The target was an ACT domain-containing protein, with this sequence: MNYSLSICMTDRPEVLNRITSICFRRDIRVIALHGQSEGEQFNLTLEVALRSGQNIHTVIKQLEKPITVLSVVNNTTQEVL

The starting design was a 65-residue minibinder: SIEPSVTLGDGRRYVVPLEERFPNIRSERGEFSEEDLQYFLDFVNELRRETGIPDVRFDLVARPN

In silico complex, binder last:
């Protein structure tokens, strides 16, 4: 299942690397990464593929743990089956 | 192949061919390895630090071909 997450964070060098490290520790496939600085904040769009045993809500909770991460929003356009 | 790029606030654009920088990297599954992503992000951070230009935009998409 593919998801698109919008992540807003404090614009600090190490935060981006930390986000990707969390994904790899959780065995989350990263298929796209879009970033743009905005003032003192950084906006990241992360496109990920989850395995059938993984839960997007758990992933969001893990991505929200760094104090420099301000918000994580699931912006996936879901097709209802 | 993957051709990631970084655009600075002054309009300068840098292209980083991942296969040249990571000769052991394979993208056959259409996903990034941790090493690819960490290297790209380190490149972005270093570019901002060396130029002193804080504004940046990048787009990185894994493509199988």
């Amino acid at each position: 299942m593919n998801y698109s997450l919008s992540i807003c964070m404090t614009d600090r060098p190490e935060v981006l690397n930390r986000i990707t490290s969390i994904c790899f520790r959780r065995d989350i496939r990263v298929i796209a990464l879009h970033g743009q600085s905005e003032g003192e904040q950084f906006n990241l769009t992360l496109e990920v593929a989850l395995r059938s045993g993984q839960n997007i809500h758990t992933v969001i909770k893990q991505l929200e743990k760094p104090i420099t991460v301000l918000s994580v929003v699931n912006n996936t356009t879901q097709e209802v089956l | 192949s993957i051709e990631p790029s970084v655009t600075l606030g002054d309009g300068r654009r840098y292209v980083v061919p991942l296969e040249e920088r990571f000769p052991n990297i394979r993208s056959e599954r259409g996903e990034f390895s941790e090493e690819d992503l960490q290297y790209f992000l380190d490149f972005v951070n270093e570019l901002r630090r060396e130029t002193g230009i804080p504004d940046v935009r990048f787009d990185l998409v894994a493509r199988p071909n």

The site combined a target helix, bearing P13, L16, N17, T20 and F24, with the neighbouring sheet edge from R29 to S37. The binder laid its first helix against the target helix and paired its third strand, along with a short stretch of loop, with the sheet edge. Every structure and every effect on binding described here was computed rather than measured.

The first mutant carried F32M, in the binder's loop, where phenylalanine had packed against target V30 and I31 and made a backbone hydrogen bond to V30. Predicted affinity was about the same, and F32 stayed. Methionine kept the hydrogen bond and leaned on target A32 instead, apparently an even trade of nonpolar contacts.

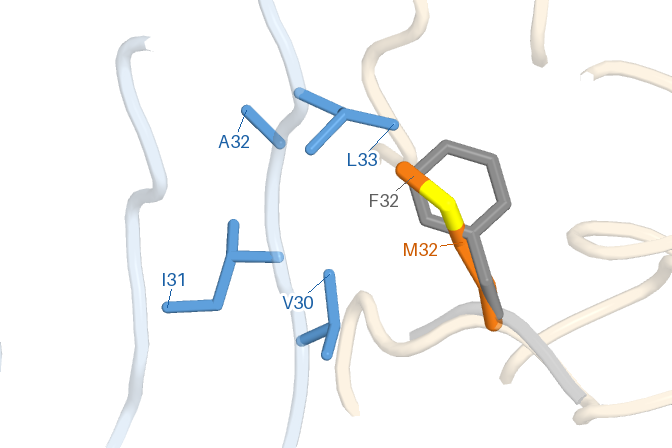
F32M is shown with the old side chain in gray, the new one in orange, and target V30, I31, A32 and L33 in blue. The close-ups each come from a single predicted structure, whose polar contacts are dashed; a bond that most other predictions lack is treated as absent in the text.

F58Y added a hydroxyl to a ring on the binder's third strand that had touched target L16, L33, H34, G35, F42 and L44. Computed binding hardly moved, and the replacement was set aside. Tyrosine kept the backbone bond to target G35 and touched L33, G35 and F42, while binder Q38 and N45 lost hydrogen bonds to target N17. An aromatic ring may have been enough, even with fewer contacts.

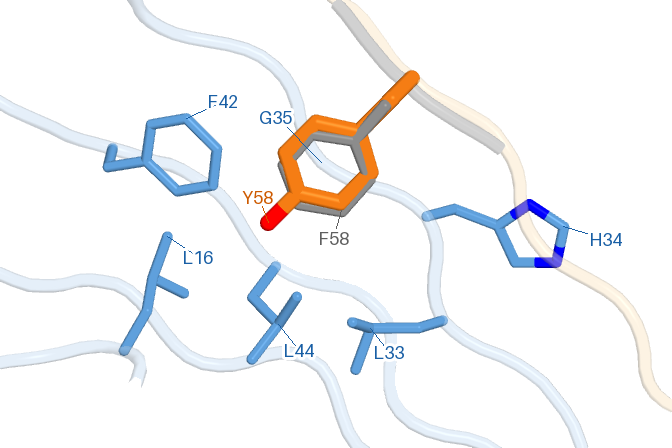
F58Y is shown among target L16, L33, H34, G35, F42 and L44.

F58N put a small amide in place of that same ring, among the same neighbours. This mutant was predicted to bind worse and was dropped. It could not be placed reliably on the target, so its contacts were unknown, but asparagine was probably too small and polar to stand in for either aromatic residue.

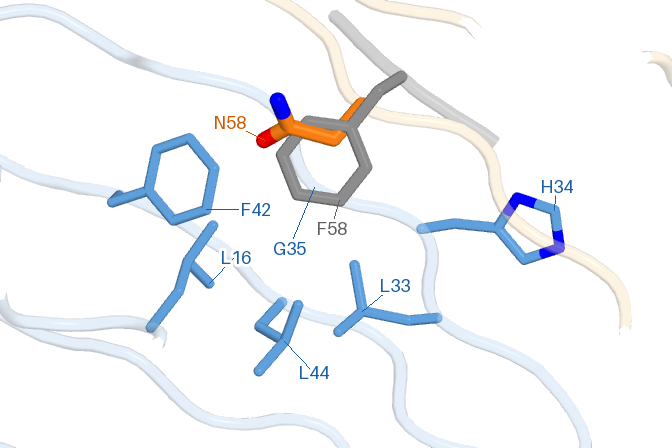
F58N is drawn with target L16, L33, H34, G35, F42 and L44.

In the binder's helix, L37V shortened a leucine that had rested on target T20, F24 and V30. The mutant came out ahead in the prediction and became the best design so far. Valine kept T20 and F24 and exchanged V30 for target L33. Binder L60 also settled against L33, while binder F32 lost its packing with V30. A side chain branched close to the backbone may have fitted more comfortably between the target's helix and sheet.

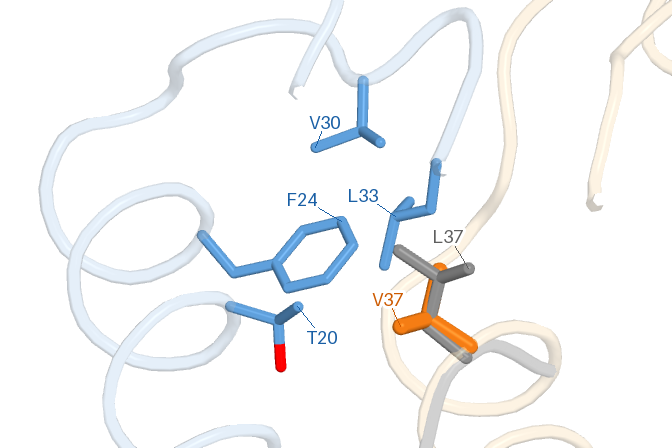
L37V appears beside target T20, F24, V30 and L33.

With V37 in place, G30Y replaced a loop glycine that had only grazed target I31. Predicted affinity was essentially unchanged, so glycine stayed. Tyrosine merely brushed target V30 and I31, probably burying little of its ring. Elsewhere, binder L41 gained contact with target L33, and binder A62 lost its backbone bond to I31.

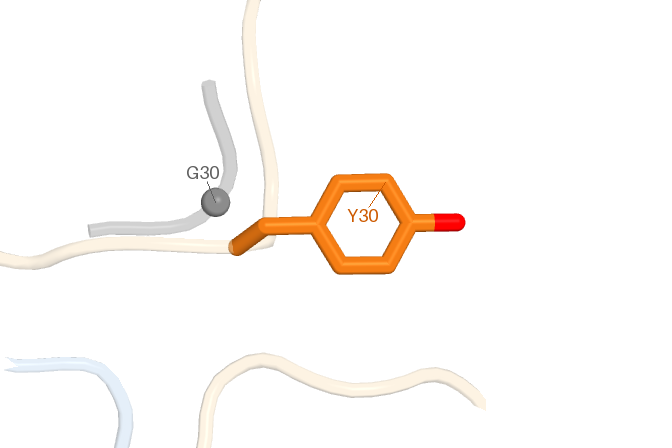
G30Y is shown with no target residue near enough to draw.

A62S changed a third-strand alanine that had lain against target I31 and shared a backbone hydrogen bond with it. The mutant came out level in the prediction and was not kept. Serine held no lasting contact with the target, suggesting that this end of the strand contributed little, although a contact gained between binder L41 and target L33 may have compensated.

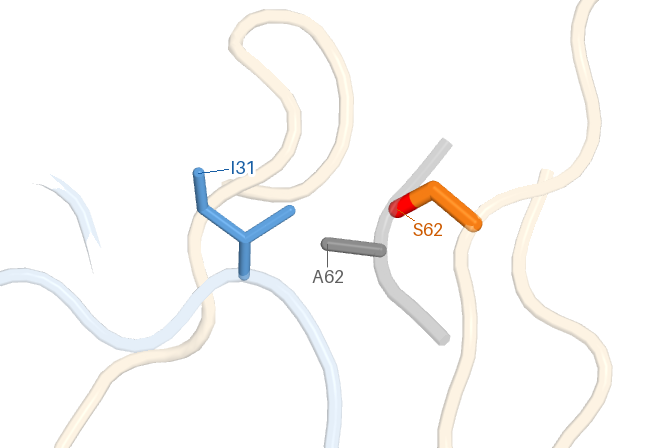
A62S is shown next to target I31.

V37I added a carbon to the valine touching target T20, F24 and L33. Computed binding stayed about the same, and valine remained. Isoleucine touched T20, F24 and V30, as leucine had, so the identity of the neighbours could not explain the ranking. The branching it shared with valine may have mattered more.

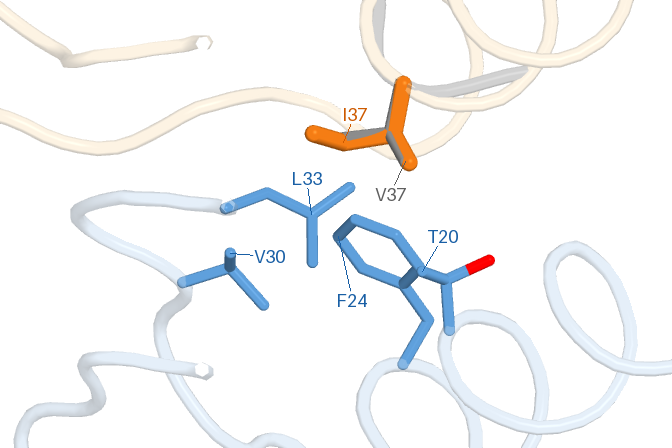
V37I is drawn with target T20, F24, V30 and L33.

F32L replaced the loop phenylalanine, which by now packed only against target I31 while keeping its backbone bond to V30. The replacement was predicted to improve binding and joined V37 in the best design so far. Leucine preserved the bond and touched target V30, I31 and A32 together, although binder Q38 lost hydrogen bonds to target N17 and T20. It seemed to cover this nonpolar stretch more fully than either phenylalanine or methionine had.

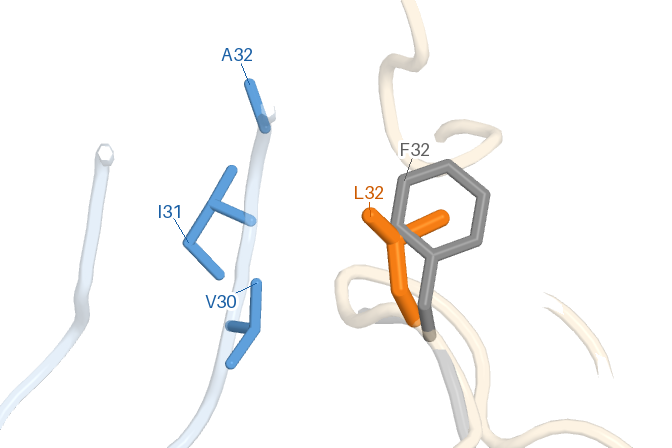
F32L appears alongside target V30, I31 and A32.

E34D shortened a glutamate in the binder's helix that had lain against target F24. Computed binding went down, and glutamate was retained. Aspartate still touched F24, and binder Q38 even recovered its bonds to target N17 and T20, so the contacts did not explain the loss.

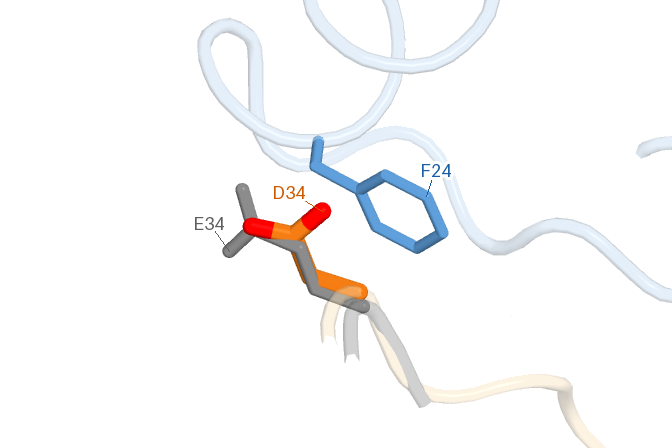
E34D is shown beside target F24.

V37I was then tested with L32 present, again replacing a valine that touched target T20, F24 and L33. Predicted affinity was lower, and V37 stayed. Isoleucine kept all three neighbours and added target V30. Because binder L32 now also rested on V30, the extra carbon may have crowded a space that had previously accommodated it.

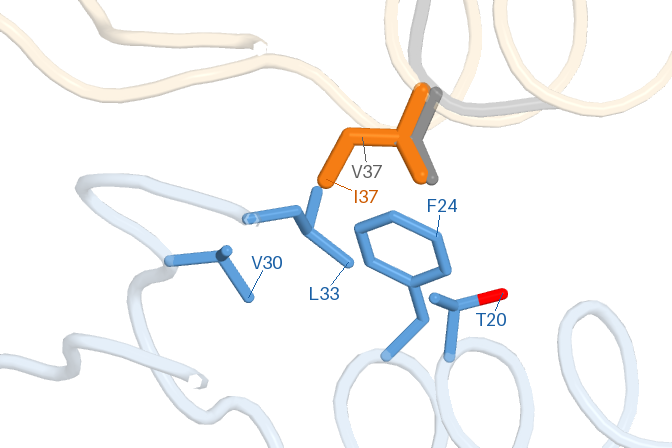
V37I is shown among target T20, F24, V30 and L33.

Farther along the helix, N45Y replaced an asparagine that had touched target P13 and hydrogen-bonded to both its backbone and target N17. This was predicted to impair binding and was discarded. Tyrosine kept the P13 interactions and reached target L16 but lost the N17 bond, and binder L41 came away from target T20. The ring was probably a poor substitute for a compact amide bridging two polar partners.

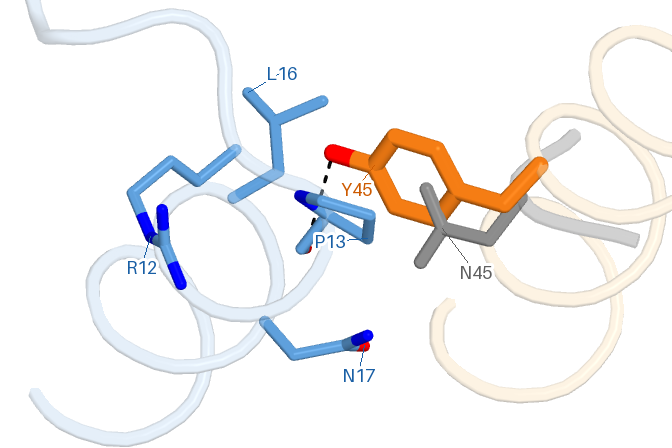
N45Y is drawn with target R12, P13, L16 and N17.

E34L put a nonpolar residue in place of the glutamate resting on target F24. The mutant came out behind in the prediction and was dropped. Leucine also touched F24, while binder A62 lost its packing against target I31. These small differences offered no clear reason for the result.

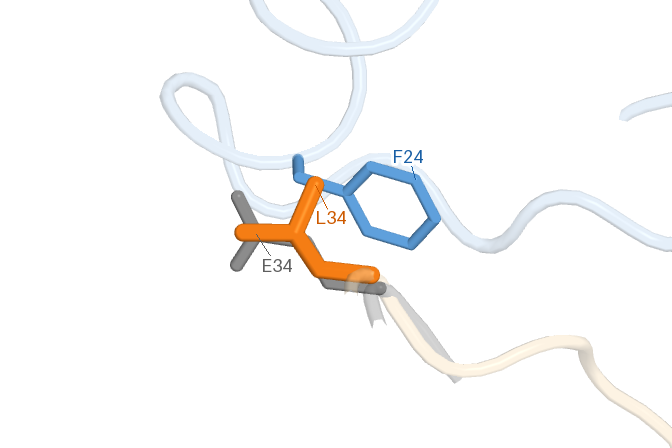
E34L appears next to target F24.

D36V replaced an aspartate in the binder's helix that had made no persistent contact with the target. Computed binding went up, and this mutant became the best design so far. Valine made no persistent contact either, and binder A62 lost its packing against target I31. The contacts did not account for the gain, which may have arisen indirectly, through the binder's own packing or the removal of a charge.

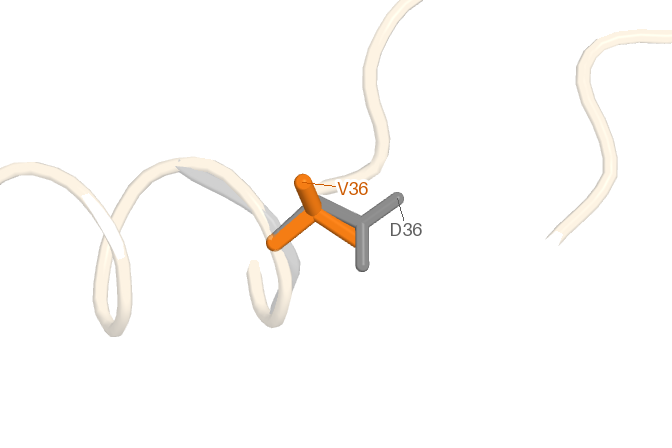
D36V is shown with no target residue close enough to include.

On that background, V56L enlarged a third-strand valine that had touched target F42 and hydrogen-bonded through its backbone to target S37. The mutant was predicted to bind worse, so valine stayed. Leucine kept those interactions, but binder N45 lost its bond to the backbone of target P13. Valine generally suits strands well, and the longer side chain may have nudged the binder's helix out of position.

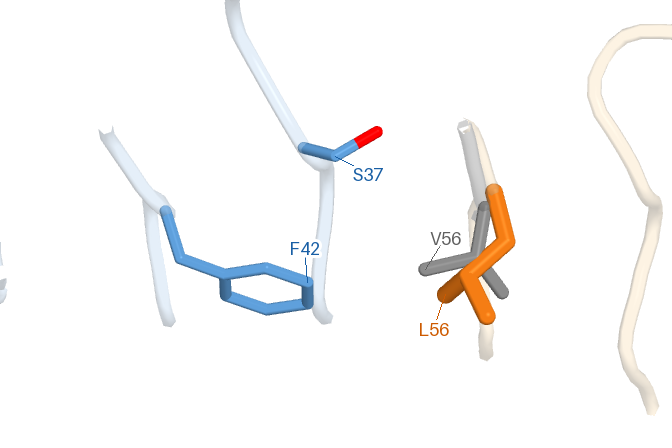
V56L is drawn with target S37 and F42.

D59N neutralised an aspartate on the same strand that had packed against target H34 and hydrogen-bonded to it. Predicted affinity scarcely changed, and aspartate was retained. Asparagine made both interactions too, suggesting that the negative charge was dispensable.

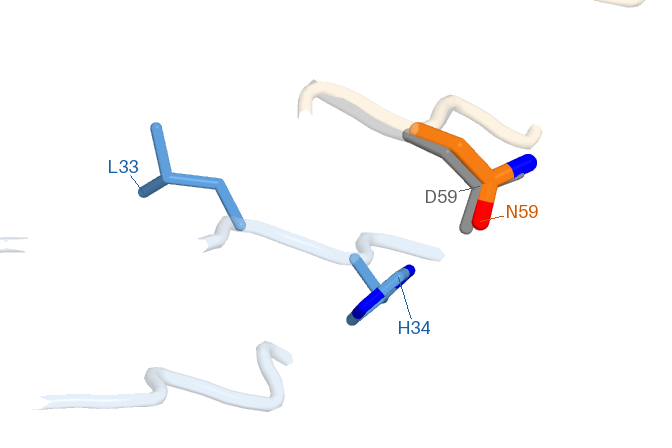
D59N appears beside target L33 and H34.

E34I exchanged the glutamate on target F24 for isoleucine. Computed binding held about level, and E34 remained. Isoleucine touched F24, while binder N45 lost its bond to target N17. Every residue tried at position 34 reached F24, so that contact could not explain why glutamate and isoleucine fared better than aspartate and leucine.

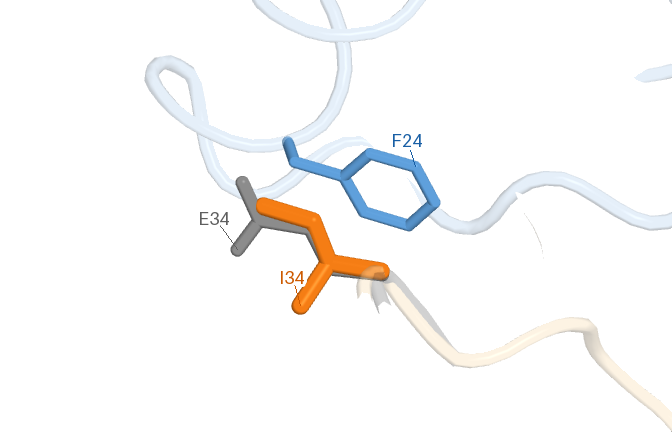
E34I is shown with target F24.

The best design overall carried F32L, D36V and L37V, and was predicted to bind far better than the starting design, with a confidently modelled interface. Its sequence was: SIEPSVTLGDGRRYVVPLEERFPNIRSERGELSEEVVQYFLDFVNELRRETGIPDVRFDLVARPN

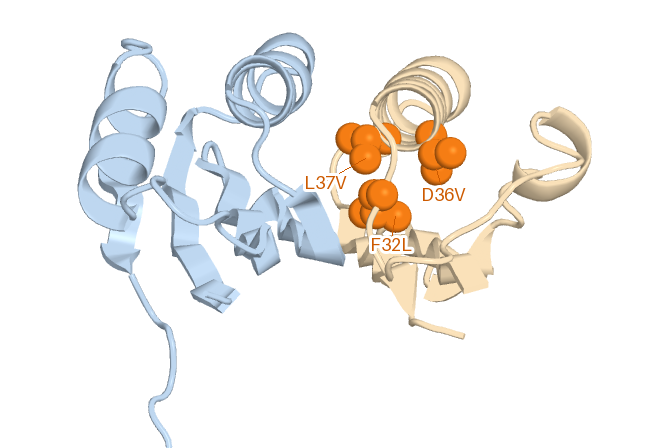
The whole final complex is shown with the target in pale blue, the binder in pale orange, and the side chains that differ from the start as orange spheres.

Against this target, the predictions favoured a binder that paired with the sheet edge through the backbones of positions 32, 56, 58, 60 and 62 and covered the adjoining nonpolar surface with closely fitting side chains. That meant an aromatic ring at 58, leucine at 32 across target V30 to A32, valine at 37 against target T20, F24 and L33, and valine at 56 beside target F42. On the polar side, binder N45 bridged target P13 and N17, and either aspartate or asparagine at 59 served target H34. Binder L41, D42 and R48 also engaged the target but were never varied. Glutamate or isoleucine suited position 34, and valine was preferred to aspartate at 36 despite lacking a steady target contact. The predictions argued against a small polar residue at 58, tyrosine at 45, leucine at 37 or 56, aspartate or leucine at 34, and isoleucine at 37 once leucine occupied 32.